# Shaping an antibody Fv against a RelE/ParE family toxin

The target is a RelE/ParE family toxin from a type II toxin-antitoxin system in Morganellaceae.

Target sequence: MFELSVIKAAEKEIMKLPAGLKAEMLTGLETLRKYGAFLKEPVVRDLHRDGLKELRIRSHEGCARGVFFFYWGNHIIIVHVFQKKTQKTPKQVLELAHERMKEMIRRLK

Its site spans the N-terminal strand, neighboring strands, loops and helices, and the C-terminal helix.

Starting Fv: VH: QVQLVQSGAEVKKPGASVKVSCKAFGYTEVSHNIHWVRQAPGQGLEWVGWINLFLGSTNYAQKFQGRVTMTRDTSISTAYMELSRLRSDDTAVYYCARSINPRRALSIWGQGTMVTVSS VL: DIQMTQSPSSVSASVGDRVTIACRASESASKYLNWYQQRPGKAPQLLIYAASRLQSGVPSRFSGSGSGTDFTLTINSLQPEDFATYYCQQGYDLSWTFGGGTKLEIK

Here is the predicted structure of the unmutated complex.
């Protein structure tokens, strides 16, 4: 079992999701808190950038992603949430999540 | 600057319930768990449990299972702790506190709420 | 639950002294061991987190060490404002626990 935190920017992103995706995202976050590092494909995908991973969510409204990292202490930090509307933009998403991760680690030191 | 402000002192009779509030002010970058810690007069600190303000999930110390309920209202950034079937040994100052990091440490504390249980 | 045994329960010391307070966990808490200072009539304040890291704004005369089951808080060159009760707390387990406290009295 892990401690899970969502940064304020990611909270706002969750709240902007369509209702079905929002409900599934919140359920997925609870599953992530409970099982953490035991979750693998297809639920969690490694993004291969400094430990960033993504939680994969589906509903009738489409697909959403929650980008997170493991911090020491069995802590999971959610840094970015978005609805996947196109196949493009993985680079822009990854850069945003990476900047948020770096800032959060800096504040936590 | 983050600040936690708690509701005022309460006097209760045995068998009653009490509900203490803890309002969070100021900017935070992450949602954290709000923890409740109590301290009986002249005694040490005792952890009661936590609630996640965003998710609403809770975790209670075994001693309080079945008597404590923690809730929150995200619209006003407020956590609540309700303790039922009060006994005289529940007399204590009840603190809320939170961590601003994943260090599992309580970095910000409320001012405390005295709850007195007497007949 | 991980039980935290704190010693001594009280200590008297003079300004300028070095004071060491011990905390022992019944099973490993890894580095999830924190120290708090509580002055009379006040809420506790975080001093040390992750066993040895100094919280922002805490004087450098405070230091912590240890991991696993054995931890210490050291106050070098004790000051009058250090009169307080000190608590250790583990955050490793799902249920958090505090030590019984150490009351530091200044002679």
């Amino acid at each position: 079992m892990f401690e899970l935190s969502v940064i304020k920017a990611a909270e706002k992103e969750i709240m902007k999701l369509p209702a079905g995706l929002k409900a599934e995202m919140l359920t997925g976050l609870e599953t992530l808190r409970k099982y953490g590092a035991f979750l693998k494909e297809p639920v969690v995908r490694d993004l291969h950038r400094d430990g960033l991973k993504e939680l994969r969510i589906r509903s009738h409204e489409g697909c959403a992603r929650g980008v997170f990292f493991f911090y020491w202490g069995n802590h999971i930090i959610i840094v970015h949430v978005f609805q996947k509307k196109t196949q493009k933009t993985p680079k822009q998403v990854l850069e945003l999540a990476h900047e948020r991760m770096k800032e959060m680690i800096r504040r936590l030191k | 600057q983050v600040q936690l402000v708690q509701s005022g002192a309460e006097v209760k009779k045995p068998g009653a319930s009490v509900k203490v509030s803890c309002k969070a002010f100021g900017y935070t970058e992450v949602s954290h768990n709000i923890h409740w810690v109590r301290q009986a007069p002249g005694q040490g600190l005792e952890w009661v449990g936590w609630i996640n303000l965003f998710l609403g999930s809770t975790n209670y110390a075994q001693k309080f299972q079945g008597r404590v309920t923690m809730t929150r209202d995200t619209s006003i950034s407020t956590a609540y702790m309700e303790l039922s079937r009060l006994r005289s040994d529940d007399t204590a100052v009840y603190y809320c506190a939170r961590s601003i990091n994943p260090r599992r440490a309580l970095s910000i504390w409320g001012q405390g709420t005295m709850v007195t249980v007497s007949s | 639950d991980i039980q935290m045994t704190q010693s001594p329960s009280s200590v008297s010391a003079s300004v300028g002294d070095r004071v060491t307070i011990a905390c022992r966990a019944s099973e490993s808490a890894s580095k999830y061991l924190n120290w708090y200072q509580q002055r009379p009539g006040k809420a506790p304040q975080l001093l040390i987190y992750a066993a040895s890291r100094l919280q922002s704004g805490v004087p450098s005369r405070f230091s912590g060490s240890g991991s696993g089951t054995d931890f210490t808080l050291t106050i070098n060159s004790l000051q009058p404002e250090d009169f307080a009760t000190y608590y250790c707390q583990q955050g490793y387990d799902l249920s958090w626990t505090f030590g019984g406290g150490t009351k530091l009295e200044i002679k």

The structures and binding effects described here may be plausible, but all are computed rather than measured. Numbering is sequential along each chain. Binder residues carry VH or VL, and all others belong to the target. Each mutant is built on and compared with the working design, the best so far.

## CDR-H2 and its neighboring loops

What happens with VH F to Y at position 54 and VL L to R at position 94?

Result: Predicted affinity decreases. VH F54 originally rests against E11, I14, M15 and L26, and VL L94 against M1. The mutant cannot be placed reliably, but both edits bring polarity to largely nonpolar contacts, a plausible cost.

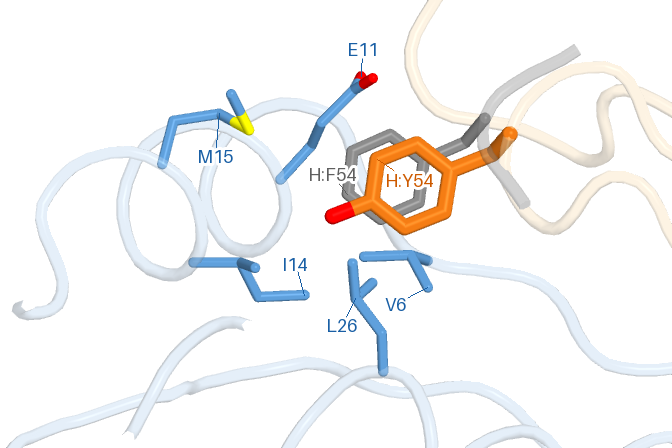
VH F to Y at position 54 beside E11, I14, M15 and L26, with the old side chain gray, the new orange and target residues blue. The close-ups each come from a single predicted structure, whose polar contacts are dashed; a bond that most other predictions lack is treated as absent in the text.

How about VH S to E at position 57 with VH R to L at position 104?

Result: This is a poorer predicted binder, with an uncertain pose. VH S57 had grazed E30 and R33, while VH R104 lay against G73. Glutamate might be repelled by E30, or leucine might suit the polar surroundings of G73 poorly.

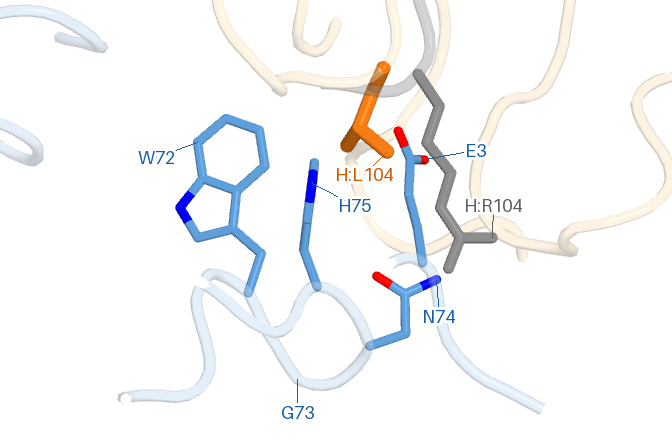
VH R to L at position 104 near E3, G73 and N74.

What follows from VH L to N at position 55 and VH S to N at position 57?

Result: The mutant is far less likely to bind, by the model. VH L55 had brushed L4, L26 and L29. No dependable structure emerges, though polar asparagine is probably a poor partner for those leucines. The second edit may contribute.

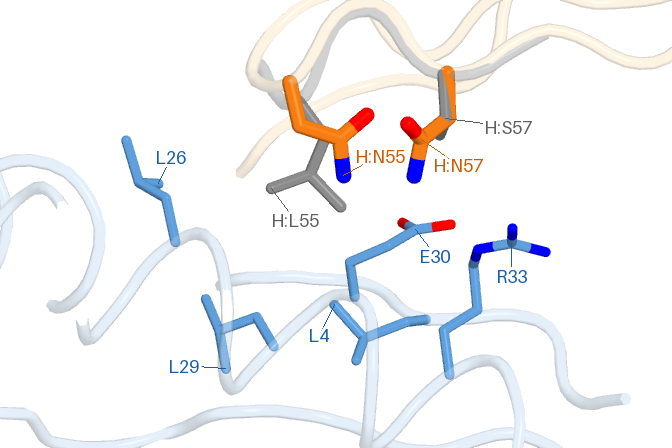
VH L to N at position 55 and S to N at position 57, overlaid on the earlier pose near L26, L29 and E30.

Suppose the edits are VH N to W at position 52 and VL A to Y at position 50?

Result: Predicted affinity decreases sharply. VH N52 had skimmed L4, and VL A50 sat against W72. Large rings may crowd either spot, although the new contacts cannot be established.

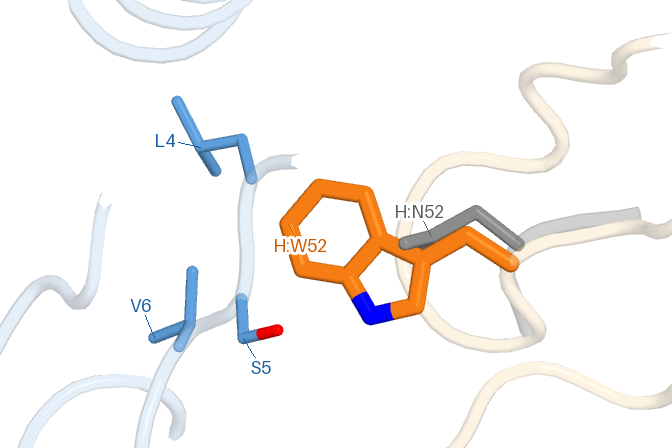
VH N to W at position 52 beside L4, S5 and V6.

What comes of VH F to M at position 54 and VH P to I at position 102?

Result: Predicted affinity is about unchanged, and the edits are dropped. VH M54 keeps E11 and L26 and gains V6, but loses I14 and M15. VH I102 adds I77 to proline's contacts with Y71, H75 and L108. Both sites seem to accept another hydrophobic side chain.

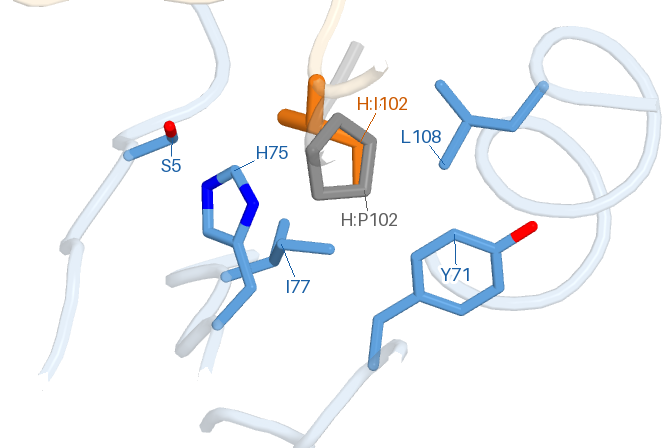
VH P to I at position 102 among Y71, H75, I77 and L108.

## Around W72 and the target's termini

What do VL Y to H at position 32 and VL W to Y at position 96 do?

Result: This far better predicted binder becomes the working design. VL H32 meets W72 and G73 just as tyrosine did, and neither residue at VL position 96 holds a steady target contact here. The contacts do not explain the gain.

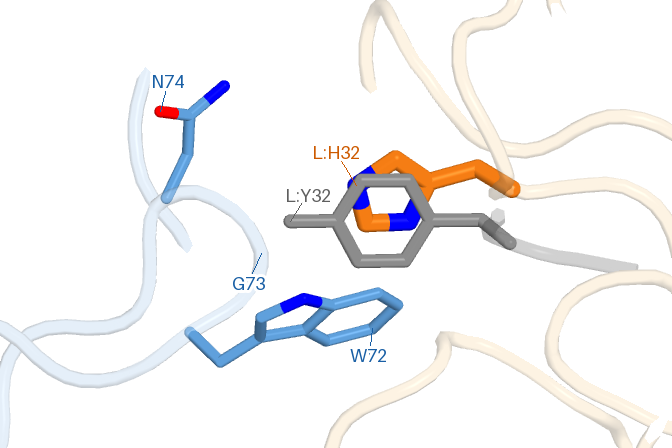
VL Y to H at position 32 beside W72, G73 and N74.

How does VH V to S at position 30 fare with VH R to V at position 103?

Result: By the model, binding is less likely. The backbone hydrogen bond from VH V30 to S5 disappears, and serine only skims V6, I7 and K8. VH V103 retains W72, while VL L94 loses M1 and F2. New contacts with E3 and V6 apparently fail to compensate.

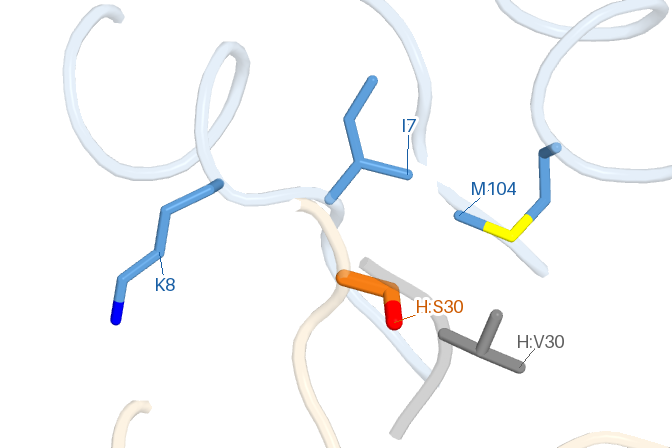
VH V to S at position 30 near I7, K8 and M104, with the old binder overlaid on the new pose.

And VH F to S at position 54 with VH R to I at position 103?

Result: Predicted affinity decreases greatly, with no trustworthy pose. VH F54 had covered V6, E11, I14, M15 and L26, a patch that small, polar serine probably cannot fill. Replacing VH R103, which lay against W72, may also matter.

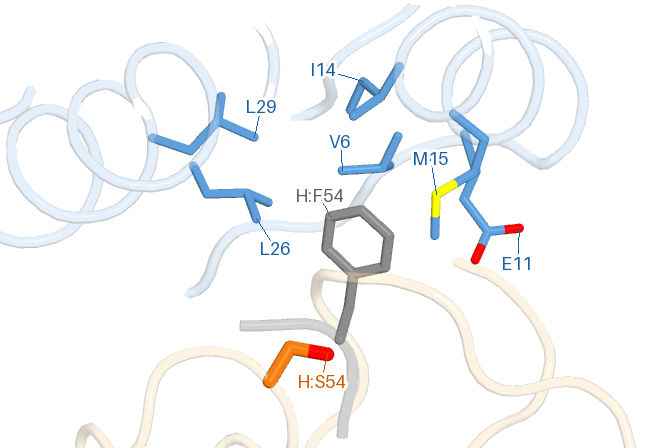
VH F to S at position 54 facing V6, I14, M15 and L26.

What if VH changes N to K at position 33 and VL changes L to W at position 94?

Result: The mutant is a far poorer predicted binder. VH N33 had lightly touched E3, and VL L94 contacted M1 and F2. Although lysine could pair with E3, either larger side chain might crowd the target's N-terminus. The pose is too uncertain to tell.

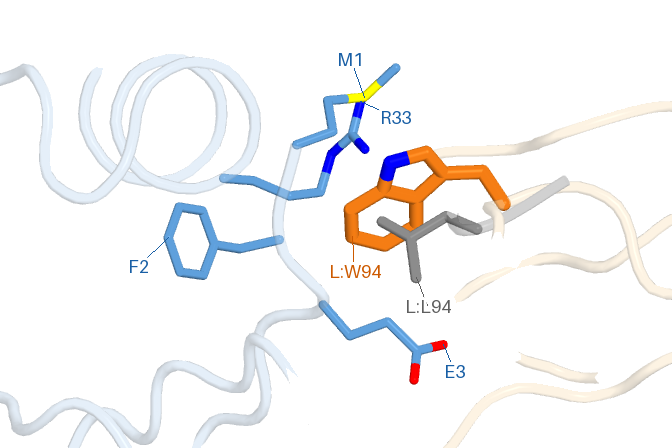
VL L to W at position 94 near M1, F2 and E3.

Where do VH E to D at position 29 and VL R to Q at position 53 lead?

Result: Predicted affinity stays about level, so neither is kept. The shorter VH D29 preserves the salt bridge to R107 but gives up packing against M104 and R107. VL Q53 loses a faint contact with K109, which appears dispensable.

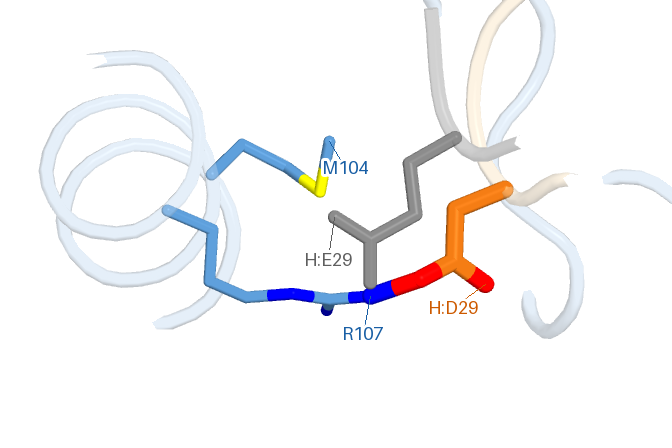
VH E to D at position 29 beside M104 and R107.

What about VL R to N at position 53 and VL L to G at position 94?

Result: Predicted affinity increases, and both edits enter the working design. VL N53 leaves K109, while VL G94 releases F2 and only grazes M1. Elsewhere, VH N33 hydrogen-bonds to E3, VH W50 meets R33, and VH R104 trades a hydrogen bond with the backbone of G73 for one with that of M1. Glycine may give these loops room to settle, though its effect is not isolated.

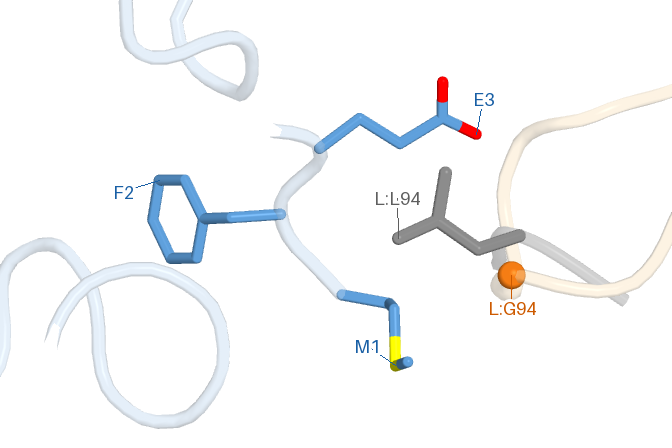
VL L to G at position 94 beside M1, F2 and E3.

## The C-terminal helix and the surrounding surface

What happens with VH E to L at position 29 and VH V to T at position 30?

Result: The model finds binding about equally likely, and the working design stands. VH L29 still touches M104 and R107, without the salt bridge or the backbone bond to K8. VH T30 bonds to S5 through its backbone and contacts M104 and L108, perhaps offsetting those losses.

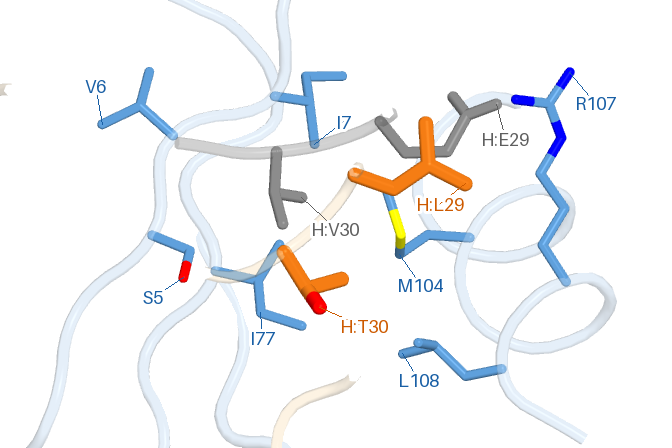
VH E to L at position 29 and V to T at position 30 near S5, M104 and R107.

How do VH R to Y at position 103 and VL D to W at position 93 fare?

Result: Binding is far less likely, by the model. VH Y103 keeps arginine's contact with W72 and its hydrogen bond to the L108 backbone, and VL W93 brushes M1 as aspartate did. VH R104 swaps its bond to M1 for one to N74, but these shifts do not readily explain so large a drop.

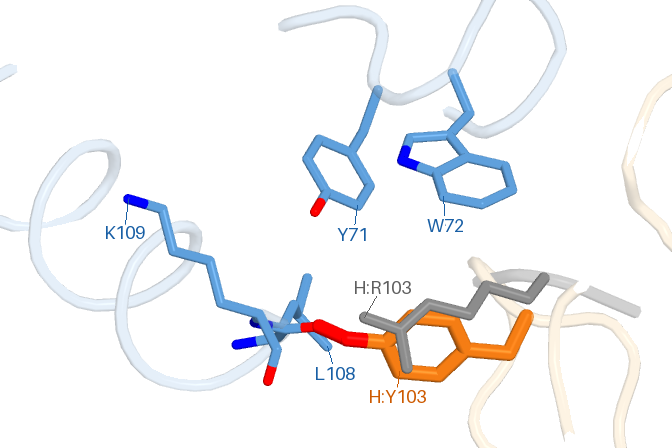
VH R to Y at position 103 near W72, L108 and K109.

What follows from VH L to M at position 55 and VL A to D at position 50?

Result: This comparable predicted binder is set aside. VH M55 sits more firmly against L29, while VL D50 loosens contact with W72. Methionine preserves the nonpolar character that this leucine patch seems to prefer.

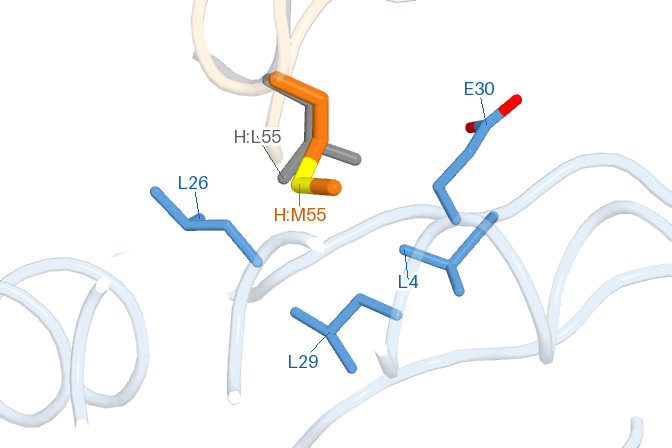
VH L to M at position 55 beside L4, L26 and L29.

Suppose VH changes V to Y at position 30 and R to Y at position 104?

Result: Predicted affinity hardly moves, and neither edit carries forward. VH Y30 adds L108 to valine's contacts with S5, I7 and M104. VH Y104 loses the salt bridge to E3 and the bond to M1, but lies against E3 and H75 and still bonds to the N74 backbone. Extra packing may balance the lost polar contacts.

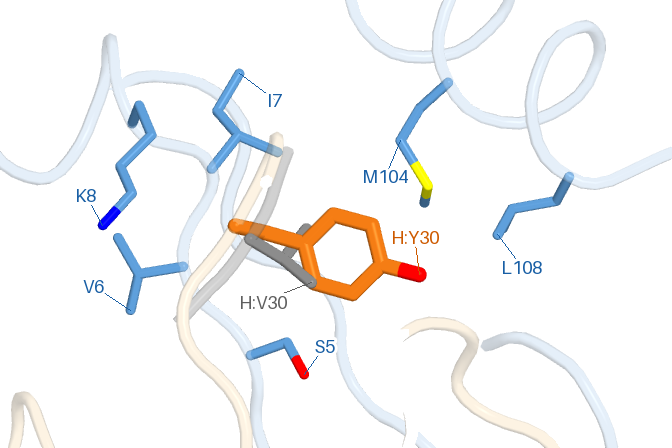
VH V to Y at position 30 among S5, I7, M104 and L108.

What comes of VH S to M at position 31 and VL A to L at position 50?

Result: The mutant is a similar predicted binder and is not adopted. VH M31 contacts H75, perhaps making up for serine's lost backbone bond with V6. VL L50 rests against W72 as alanine did.

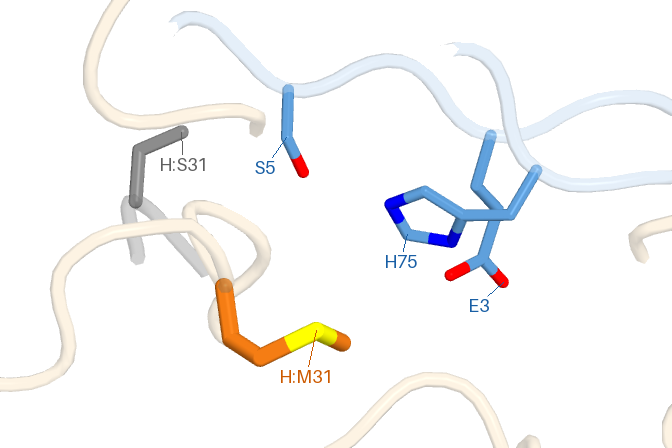
VH S to M at position 31 near E3, S5 and H75, with the old binder overlaid on the new pose.

How about VH E to W at position 29 with VL N to I at position 53?

Result: Predicted affinity is much the same, leaving the working design in place. VH W29 loses the salt bridge but keeps the backbone bond with K8 and spreads across I7, E103, M104 and R107, so packing may substitute for charge. VL position 53 still lacks a steady target contact.

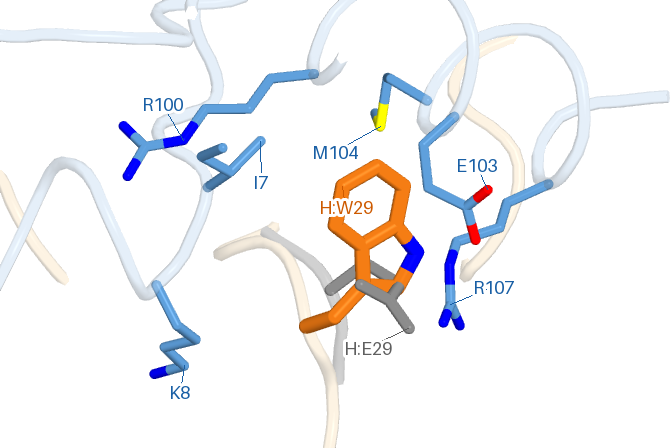
VH E to W at position 29 beside I7, E103, M104 and R107.

## The whole interface

The best design, a far better predicted binder than the start, carries four VL edits: Y to H at position 32, R to N at position 53, L to G at position 94 and W to Y at position 96.

Final Fv: VH: QVQLVQSGAEVKKPGASVKVSCKAFGYTEVSHNIHWVRQAPGQGLEWVGWINLFLGSTNYAQKFQGRVTMTRDTSISTAYMELSRLRSDDTAVYYCARSINPRRALSIWGQGTMVTVSS VL: DIQMTQSPSSVSASVGDRVTIACRASESASKHLNWYQQRPGKAPQLLIYAASNLQSGVPSRFSGSGSGTDFTLTINSLQPEDFATYYCQQGYDGSYTFGGGTKLEIK

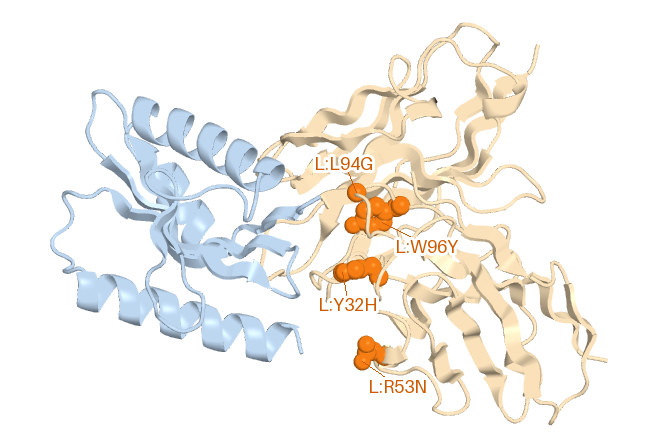
The final complex, with the target pale blue, the binder pale orange and side chains that differ from the start as orange spheres.

Because the edits come in pairs, preferences at single positions are inferences. The predictions favor sizable nonpolar side chains at VH positions 54 and 55, facing the region of V6, I14, M15 and L29, and proline or isoleucine at VH position 102, against H75 and L108. VH positions 29 to 31 hold the N-terminal strand and C-terminal helix with varied side chains, though the mutant with VH S30 fares worse.

Near W72, the predictions favor VL H32 and VH R103, and every mutant replacing that arginine loses ground. Around E3, they favor hydrogen-bonding partners, supplied in the final design by VH N33, VH R104 and VL Y96, with a small VL G94 beside M1.

They disfavor pairs that put polar residues at VH position 54 or 55, bulky ones at VL position 93 or 94, or large rings at VH position 52 and VL position 50.